The target is thioredoxin from Bacteroidota.

Target sequence: MALELTDSNFKEEILDFEGISVVDFWAVWCGPCKMIGPIIQEIGEKYDQVKVGKLDVDNNPETAIEYGIRSIPTVLFLKNGEVVDRHVGTAPKTFFFEKVDSLLNS

Starting antibody Fv, with VH and VL each numbered sequentially: VH: EVKLLESGPGLVAPSESLSITCTISGFPFTEISVSWIRQPPGKGLEWLGVILADGRKFFNSLFKSRLSITRDNSKSQVFLEMDSLQTDDTAMYYCAKIDENWVPEYWGQGTSVTVSS VL: EIVMTQSPKFMSTSIGDRVNITCKATQNVLALVTWYQQKPGQSPQALIFLASNRLTGVPARFTGSGSGTDFTLTINNVKSEDLADYFCLQAYDLPLTFGSGTKLEIK

Here is the predicted structure of the unmutated complex.
């Protein structure tokens, strides 16, 4: 299951995590965001070593502003707490899985 | 007003290669991701592959061993190449700009390719 | 790959009728389905995205519904200009796959 991320736990759960993290930025009013959530959850189910989380930008504006989230859905990919890629919008599942595979092998 | 125009050879002999050029205007080319789709006569659409704005490529596995997709930012062009054509490769070939959800949104008019000896 | 089974393959209808065209996916594709119209001699044009959202300029008589594996395009009050082939597309996973198509003819 994707971890619920907030302005208060983002550092502990994501920034301090050694490894690959995938973070889904979303909001209740965002129709396409509902398509990304299940795909991000599948990443967490397939890759035991990858941390997956989601963050509601309306309830957690400090983190959204800090990472320059200007449209949703946006998916951030982090390695050892540093953003190494981002994707705006949806994409087919294979796109996300291959991105994660690439990051795990680098 | 994105416009896409395919240009191809029309007729190709069996076992030879196909090269199709997609010329794009009306949008910043460096921001465009392009998909290739074909439609055999009287049949449905087949997705061939995509080249993203950043140059990454994804192919339909049925065609992957025979396909090459490349882009030239200086010419605002995307290229499809397919090797070892057979008669069942006869189709209308389309290039299309995809949206941020990878859905083809703006299609070219298509170019007809006939594979015949 | 995800197979999109479309029915009917052919339909002959009268102006003013209501038409239902269905697509069934071999696995859950969420709502990542787009419906296309292809008029004779033309390239496809999108009508509905994310299963139920009309694109700008698409008449209200076109509606989309469904999620998961079962999707429907409904054309209310069919008009003569609706003579076309109709296709669904799933964009949940690669390869992107289109339905086999429905040819709509007007009596």
């Amino acid at each position: 299951m994707a971890l619920e991320l907030t302005d208060s736990n983002f550092k502990e759960e994501i920034l301090d995590f050694e490894g690959i993290s995938v973070v889904d930025f979303w909001a209740v009013w965002c129709g396409p965001c509902k398509m990304i959530g299940p795909i991000i959850q599948e990443i967490g189910e397939k890759y035991d070593q990858v941390k997956v989380g989601k963050l509601d930008v309306d309830n957690n504006p400090e983190t959204a502003i800090e990472y320059g989230i200007r449209s949703i859905p946006t998916v951030l990919f982090l390695k050892n707490g540093e953003v190494v890629d981002r994707h705006v919008g949806t994409a087919p599942k294979t796109f996300f899985f291959e991105k994660v595979d690439s990051l795990l092998n680098s | 007003e994105v416009k896409l125009l395919e240009s191809g050879p029309g007729l190709v002999a069996p076992s030879e290669s196909l090269s199709i050029t997609c010329t794009i205007s009306g949008f910043p080319f460096t921001e465009i991701s392009v998909s290739w789709i074909r439609q055999p006569p009287g049949k449905g659409l087949e997705w061939l592959g995509v080249i993203l704005a950043d140059g990454r490529k994804f192919f339909n596995s049925l065609f992957k061993s025979r396909l090459s997709i490349t882009r030239d930012n200086s010419k605002s062009q995307v290229f499809l190449e397919m090797d070892s054509l057979q008669t069942d490769d006869t189709a209308m070939y389309y290039c299309a700009k995809i949206d941020e959800n990878w859905v083809p949104e703006y299609w070219g008019q298509g170019t007809s390719v006939t594979v015949s000896s | 790959e995800i197979v999109m089974t479309q029915s009917p393959k052919f339909m002959s209808t009268s102006i003013g009728d209501r038409v239902n065209i269905t697509c069934k996916a071999t696995q859950n594709v969420l709502a990542l389905v787009t419906w296309y119209q292809q008029k004779p001699g033309q390239s496809p044009q999108a009508l509905i995205f994310l299963a139920s959202n009309r694109l700008t300029g698409v008449p209200a008589r076109f509606t989309g519904s469904g999620s998961g594996t079962d999707f429907t395009l409904t054309i209310n009050n069919v008009k003569s200009e609706d003579l076309a082939d109709y296709f669904c597309l799933q964009a949940y996973d690669l390869p992107l796959t289109f339905g086999s198509g429905t040819k709509l003819e007007i009596k």

Nothing here is measured: the structures and all effects on binding are computed predictions.

Round 1 changes VL Asp93 to Met and VL Leu96 to Gly. Asp93 packs on target Lys93 and hydrogen-bonds to Thr94, while Leu96 grazes target Pro92. With these on the binder, predicted binding is far down on the parent, the starting design. No reliable pose emerges. Losing an acid beside a lysine may hurt, as may loosening CDR-L3 with glycine.

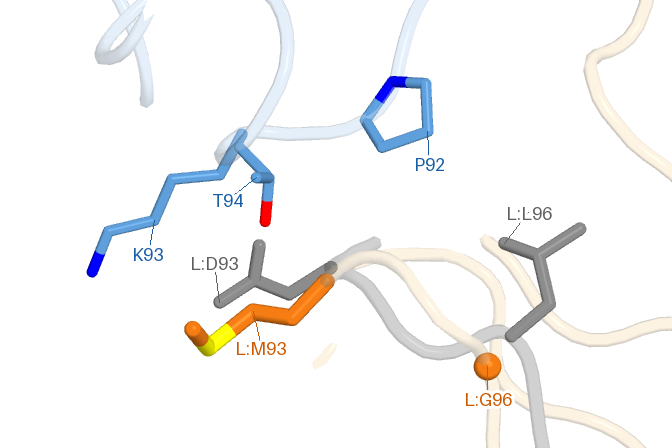
VL Asp93 to Met and Leu96 to Gly near target Pro92, Lys93 and Thr94, with old side chains gray, new ones orange and the target blue. Throughout, dashed lines are the polar contacts of just the one model drawn; the text follows the consensus of the predictions, so the two can differ.

Round 2 pairs VH Phe58 to Leu with VL Ala91 to Gly. Phe58, in CDR-H2, rests on target Phe95 and Glu98; VL Ala91 only brushes target Ala91 and Pro92. The mutant's predicted binding is roughly preserved, and the parent stays. Leu58 just reaches target Glu98, and Gly91 remains marginal. VH Arg56 leaves target Phe95 and VL Tyr92 leaves Ile39, but a new backbone hydrogen bond from VH Asn101 to target Thr90 may compensate.

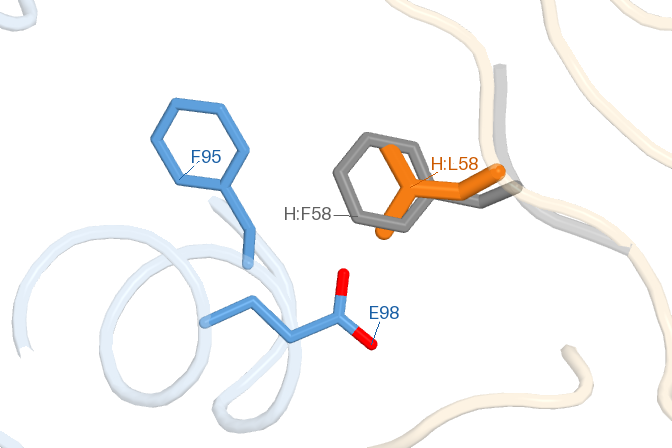
VH Phe58 to Leu beside target Phe95 and Glu98.

Round 3 again takes VH Phe58 to Leu, away from its ring contact with target Phe95 and Glu98, and adds VL Leu96 to Phe at the edge of target Pro92. The pair is flagged for a possible affinity loss in the prediction and is dropped. Phe96 packs on target Pro92 and Leu58 on Phe95, but VH Leu52, Glu100 and Asn101 all lose contacts. Since Leu58 is tolerated in round 2, the bulkier Phe96 is the likelier cause.

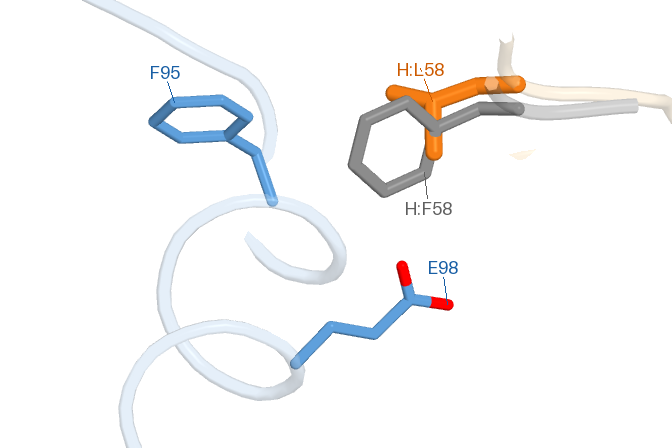
VH Phe58 to Leu with target Phe95 and Glu98.

Round 4 substitutes VL Leu50 to Gly and VL Asp93 to Thr. Leu50, in CDR-L2, covers target Pro32, and Asp93 engages target Lys93 and Thr94. In their presence, predicted binding appears greatly diminished. Gly50 gives up target Pro32, and Thr93 holds only a hydrogen bond to target Thr94. New hydrogen bonds nearby apparently cannot replace the lost packing and charge.

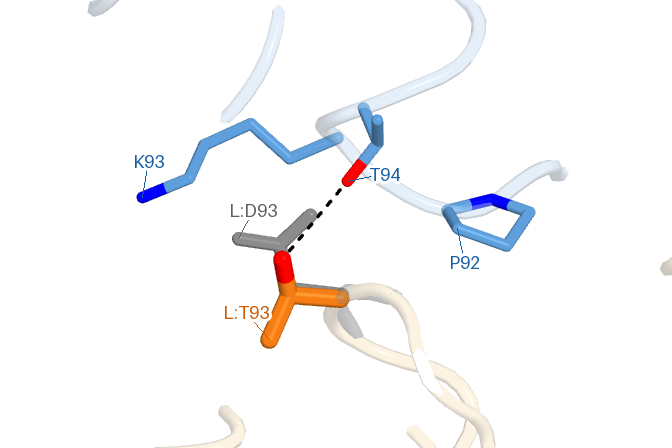
VL Asp93 to Thr near target Pro92, Lys93 and Thr94.

Round 5 tries VH Asn101 to Arg and VL Tyr92 to His. Asn101, in CDR-H3, hydrogen-bonds to target Thr90. Tyr92 packs on target Ile39 and Lys93, bonds to Glu42, and pairs backbones with Lys93. Predicted binding is sharply down against the parent, with no dependable pose. Arginine may be too long for the Thr90 site, and histidine too small to replace tyrosine.

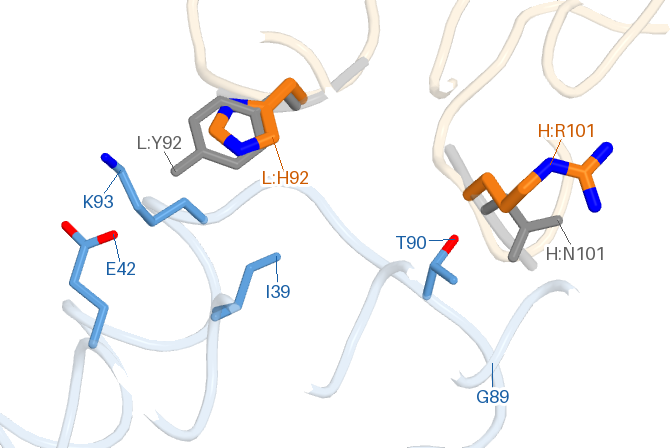
VL Tyr92 to His and VH Asn101 to Arg among target Ile39, Glu42, Thr90 and Lys93.

Round 6 combines VH Arg56 to Leu with VL Ala31 to Gly. Arg56 leans on target Phe95 close to the like charge of Lys99, and Ala31 sits on target Met35. The mutant's predicted binding is enhanced, and it becomes the parent. Leu56 makes no lasting contact and Gly31 only skims target Met35. VL Leu30 gains target Ile39, while VL Tyr92 loses its bond to Glu42. Relief of charge repulsion is a plausible reason, though a shift in CDR-L1 could also contribute.

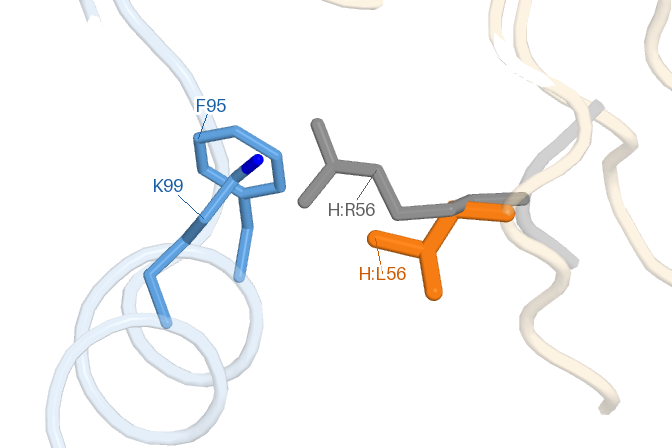
VH Arg56 to Leu near target Phe95 and Lys99.

Round 7 repeats VH Phe58 to Leu and VL Leu96 to Phe on this parent, where Phe58 still lies on target Phe95 and Glu98, and Leu96 grazes Pro92. The prediction flags a possible large affinity loss. Phe96 packs on target Pro92, and VH Leu56 and Leu58 touch Phe95, but VH Leu52 again loses it. The added ring may disturb how the two chains sit together.

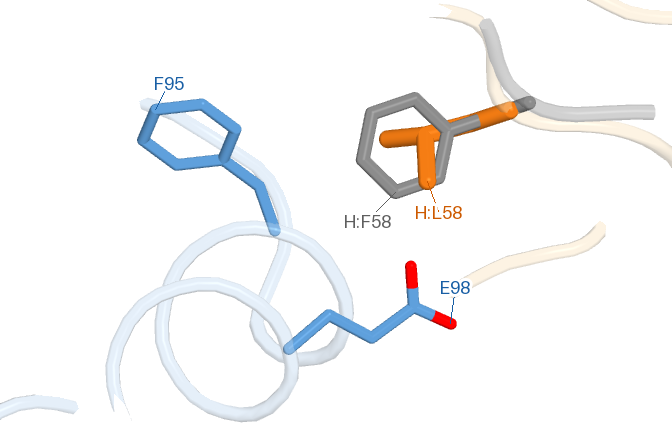
VH Phe58 to Leu next to target Phe95 and Glu98.

Round 8 changes VH Phe58 to Arg and VH Trp102 to Met. Both old rings contact target Phe95, and Trp102 also covers target Ala91 and Pro92. With both substitutions present, predicted binding appears much weaker, and the pose is uncertain. Flexible chains probably cover this hydrophobic patch less well than broad rings.

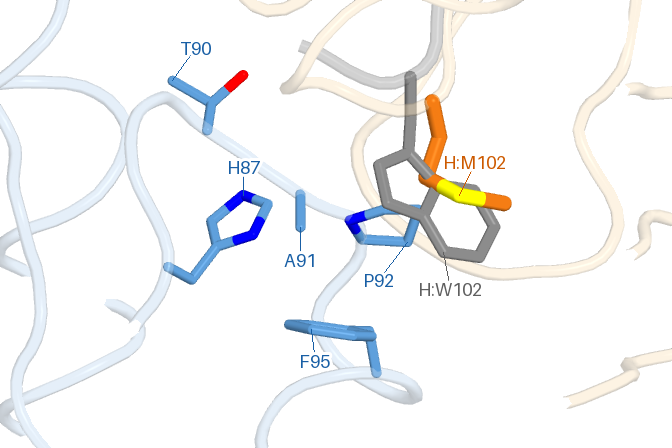
VH Trp102 to Met, overlaid on the parent's pose, near target Ala91, Pro92 and Phe95.

Round 9 introduces VH Phe58 to Trp and VL Leu30 to Met. Phe58 touches target Phe95 and Glu98, while Leu30 spans target Met35, Pro38 and Ile39 on a helix. Predicted binding is down relative to the parent. Trp58 keeps the packing and adds a hydrogen bond to target Glu98, whereas Met30 misses target Ile39. Branched leucine may fit the helix better, though a cost from tryptophan cannot be excluded.

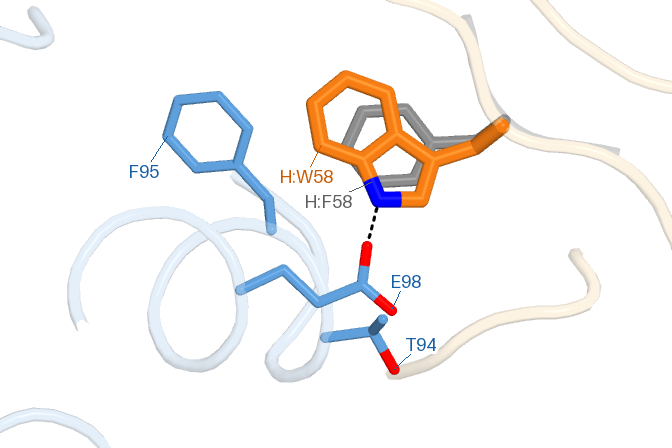
VH Phe58 to Trp beside target Thr94, Phe95 and Glu98.

Round 10 makes VH Glu100 to Lys and VL Asp93 to Glu. Glu100 lies loosely along target His87 to Thr90; Asp93 packs on target Lys93 and bonds to Thr94. This mutant shows enhanced predicted binding and is carried forward. Lys100 packs on target Val88 and Gly89, and its backbone bonds to His87. Glu93 forms a salt bridge with target Lys93, likely through its longer reach, while the backbone of VL Leu94 takes over bonding to target Thr94. Either substitution could account for the gain.

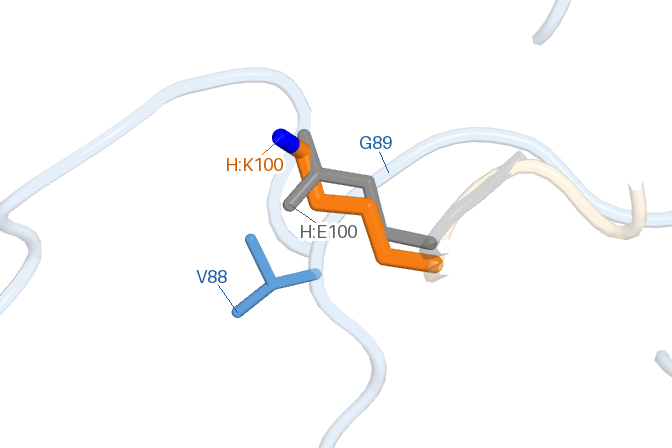
VH Glu100 to Lys alongside target Val88 and Gly89.

Round 11 tests VH Phe58 to Asn, at the contact with target Phe95 and Glu98, and VL Glu93 to Asn, at the salt bridge to target Lys93. The flag is a possible steep loss of predicted affinity. No trustworthy pose results. A small neutral amide presumably replaces neither the ring's surface nor the acid's charge.

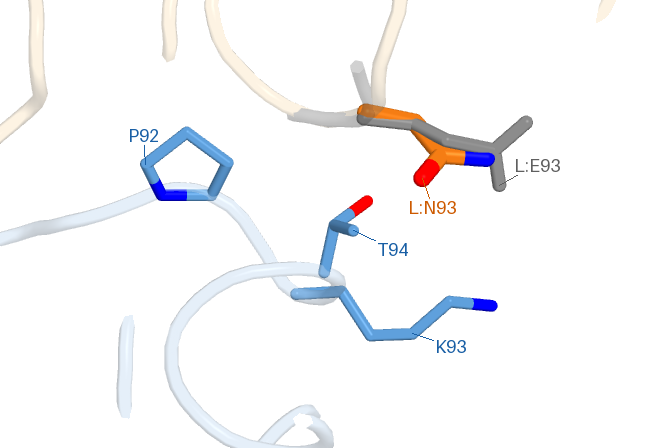
VL Glu93 to Asn, overlaid on the parent's pose, near target Pro92, Lys93 and Thr94.

Round 12 takes VL Leu50 to Gln and VL Tyr92 to Trp. Leu50 now contacts target Pro32, Met35 and Thr90, and Tyr92 lies against target Ile39 and Lys93. In their presence, predicted binding appears far weaker. Gln50 retains only target Pro32. Trp92 keeps target Ile39 and the backbone bond but stops packing on Lys93, and VL Leu30 loses target Pro38 and Ile39. VH Asp54 also nears the like charge of target Asp85. The larger ring may crowd Leu30, and glutamine may be too polar for its site.

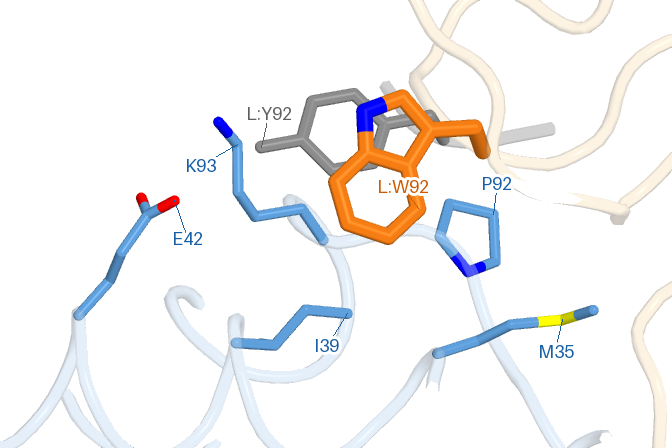
VL Tyr92 to Trp among target Met35, Ile39, Glu42 and Lys93.

Round 13 shortens VH Asn101 to Ser and VL Leu32 to Val. Asn101 packs on target Thr90 and bonds to its backbone and side chain; Leu32 reaches target Met35 and Thr90. Predicted binding falls well below the parent's. Ser101 keeps only the side-chain bond and Val32 only target Met35, while VH Leu52, VH Lys100 and VL Leu30 also shed contacts. Both replacements seem too short to enclose target Thr90.

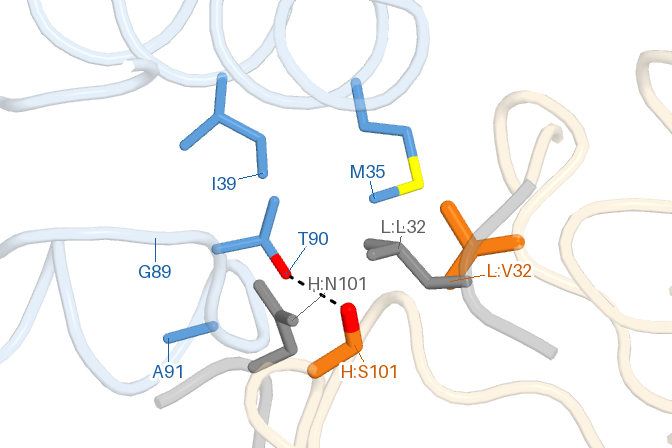
VH Asn101 to Ser and VL Leu32 to Val around target Met35, Thr90 and Ala91.

Round 14 changes VL Leu30 to Asn and VL Gly31 to Asp. Leu30 covers target Met35, Pro38 and Ile39, and Gly31 skims Met35. The mutant's predicted binding is strongly diminished. Both new residues pack on target Met35, and Asn30 bonds to its backbone, but the contacts with Pro38 and Ile39 go. Polar groups probably lose more in shedding water than this nonpolar surface repays.

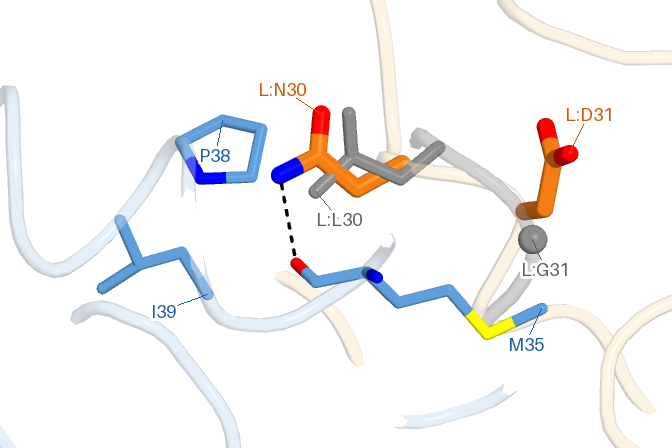
VL Leu30 to Asn and Gly31 to Asp against target Met35, Pro38 and Ile39.

Round 15 pairs VL Leu55 to Phe with VL Ala91 to Leu. Leu55 has no steady contact with the target, and VL Ala91 only brushes target Ala91 and Pro92. The prediction flags a possible affinity gain, and this design becomes the parent. Neither residue gains a contact, and VL Leu50 loses target Met35, so the contacts do not explain the result. Better packing within the antibody is one conjecture.

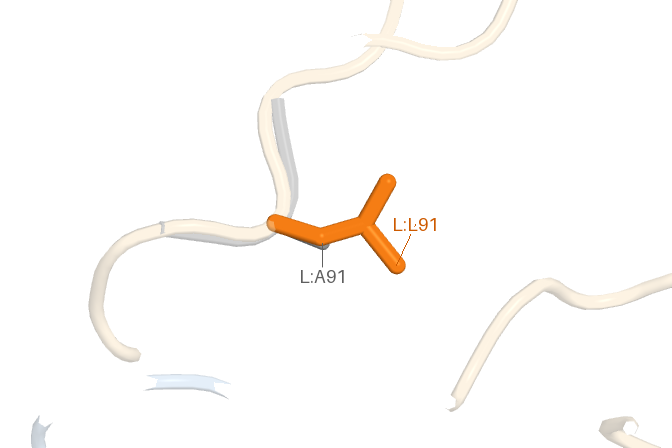
VL Ala91 to Leu, with no target residue close enough to be drawn.

The round 15 design is the best overall, with a confidently modelled interface and far better predicted binding than the start. It carries VH Arg56 to Leu and Glu100 to Lys, and VL Ala31 to Gly, Leu55 to Phe, Ala91 to Leu and Asp93 to Glu.

Final sequence: VH: EVKLLESGPGLVAPSESLSITCTISGFPFTEISVSWIRQPPGKGLEWLGVILADGLKFFNSLFKSRLSITRDNSKSQVFLEMDSLQTDDTAMYYCAKIDKNWVPEYWGQGTSVTVSS VL: EIVMTQSPKFMSTSIGDRVNITCKATQNVLGLVTWYQQKPGQSPQALIFLASNRFTGVPARFTGSGSGTDFTLTINNVKSEDLADYFCLQLYELPLTFGSGTKLEIK

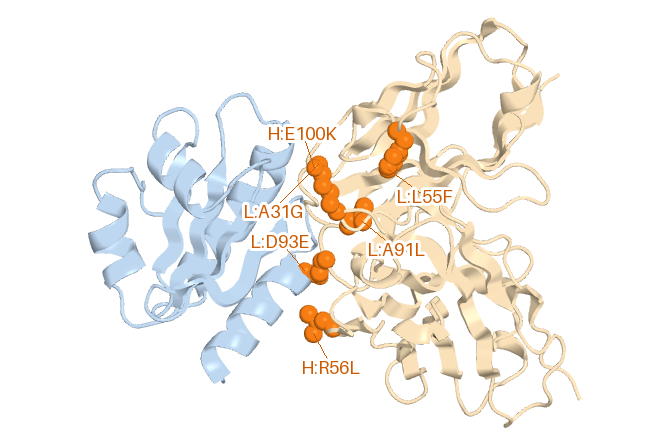
The final complex, with the target pale blue, the binder pale orange and side chains that differ from the start as orange spheres.

Substitutions come in pairs throughout, so single-position preferences are inferences. The predictions favor hydrophobic cover on two target patches. Ala91, Pro92 and Phe95 take VH Trp102, with VH Leu52 and Phe58 also on Phe95, though leucine at 58 is tolerated in one pairing. Target Pro32, Met35, Pro38 and Ile39 take the leucines at VL 30, 32 and 50. Between the patches, target Thr90 suits the amide of VH Asn101, and VH Lys100 lies along the neighboring strand. VL Tyr92 fits against target Ile39 and Lys93, with VL Leu94 on target Pro92 and Thr94.

The predictions also favor an acid at VL 93 near target Lys93, although the salt bridge is not a steady feature of the final model, and a neutral residue at VH 56 near target Lys99. They disfavor polar or shortened replacements for the VL leucines, changes at VH 101, VH 102 and VL 92, and glycine or phenylalanine at VL 96. On this target, an extra hydrogen bond does not appear to make up for lost nonpolar packing.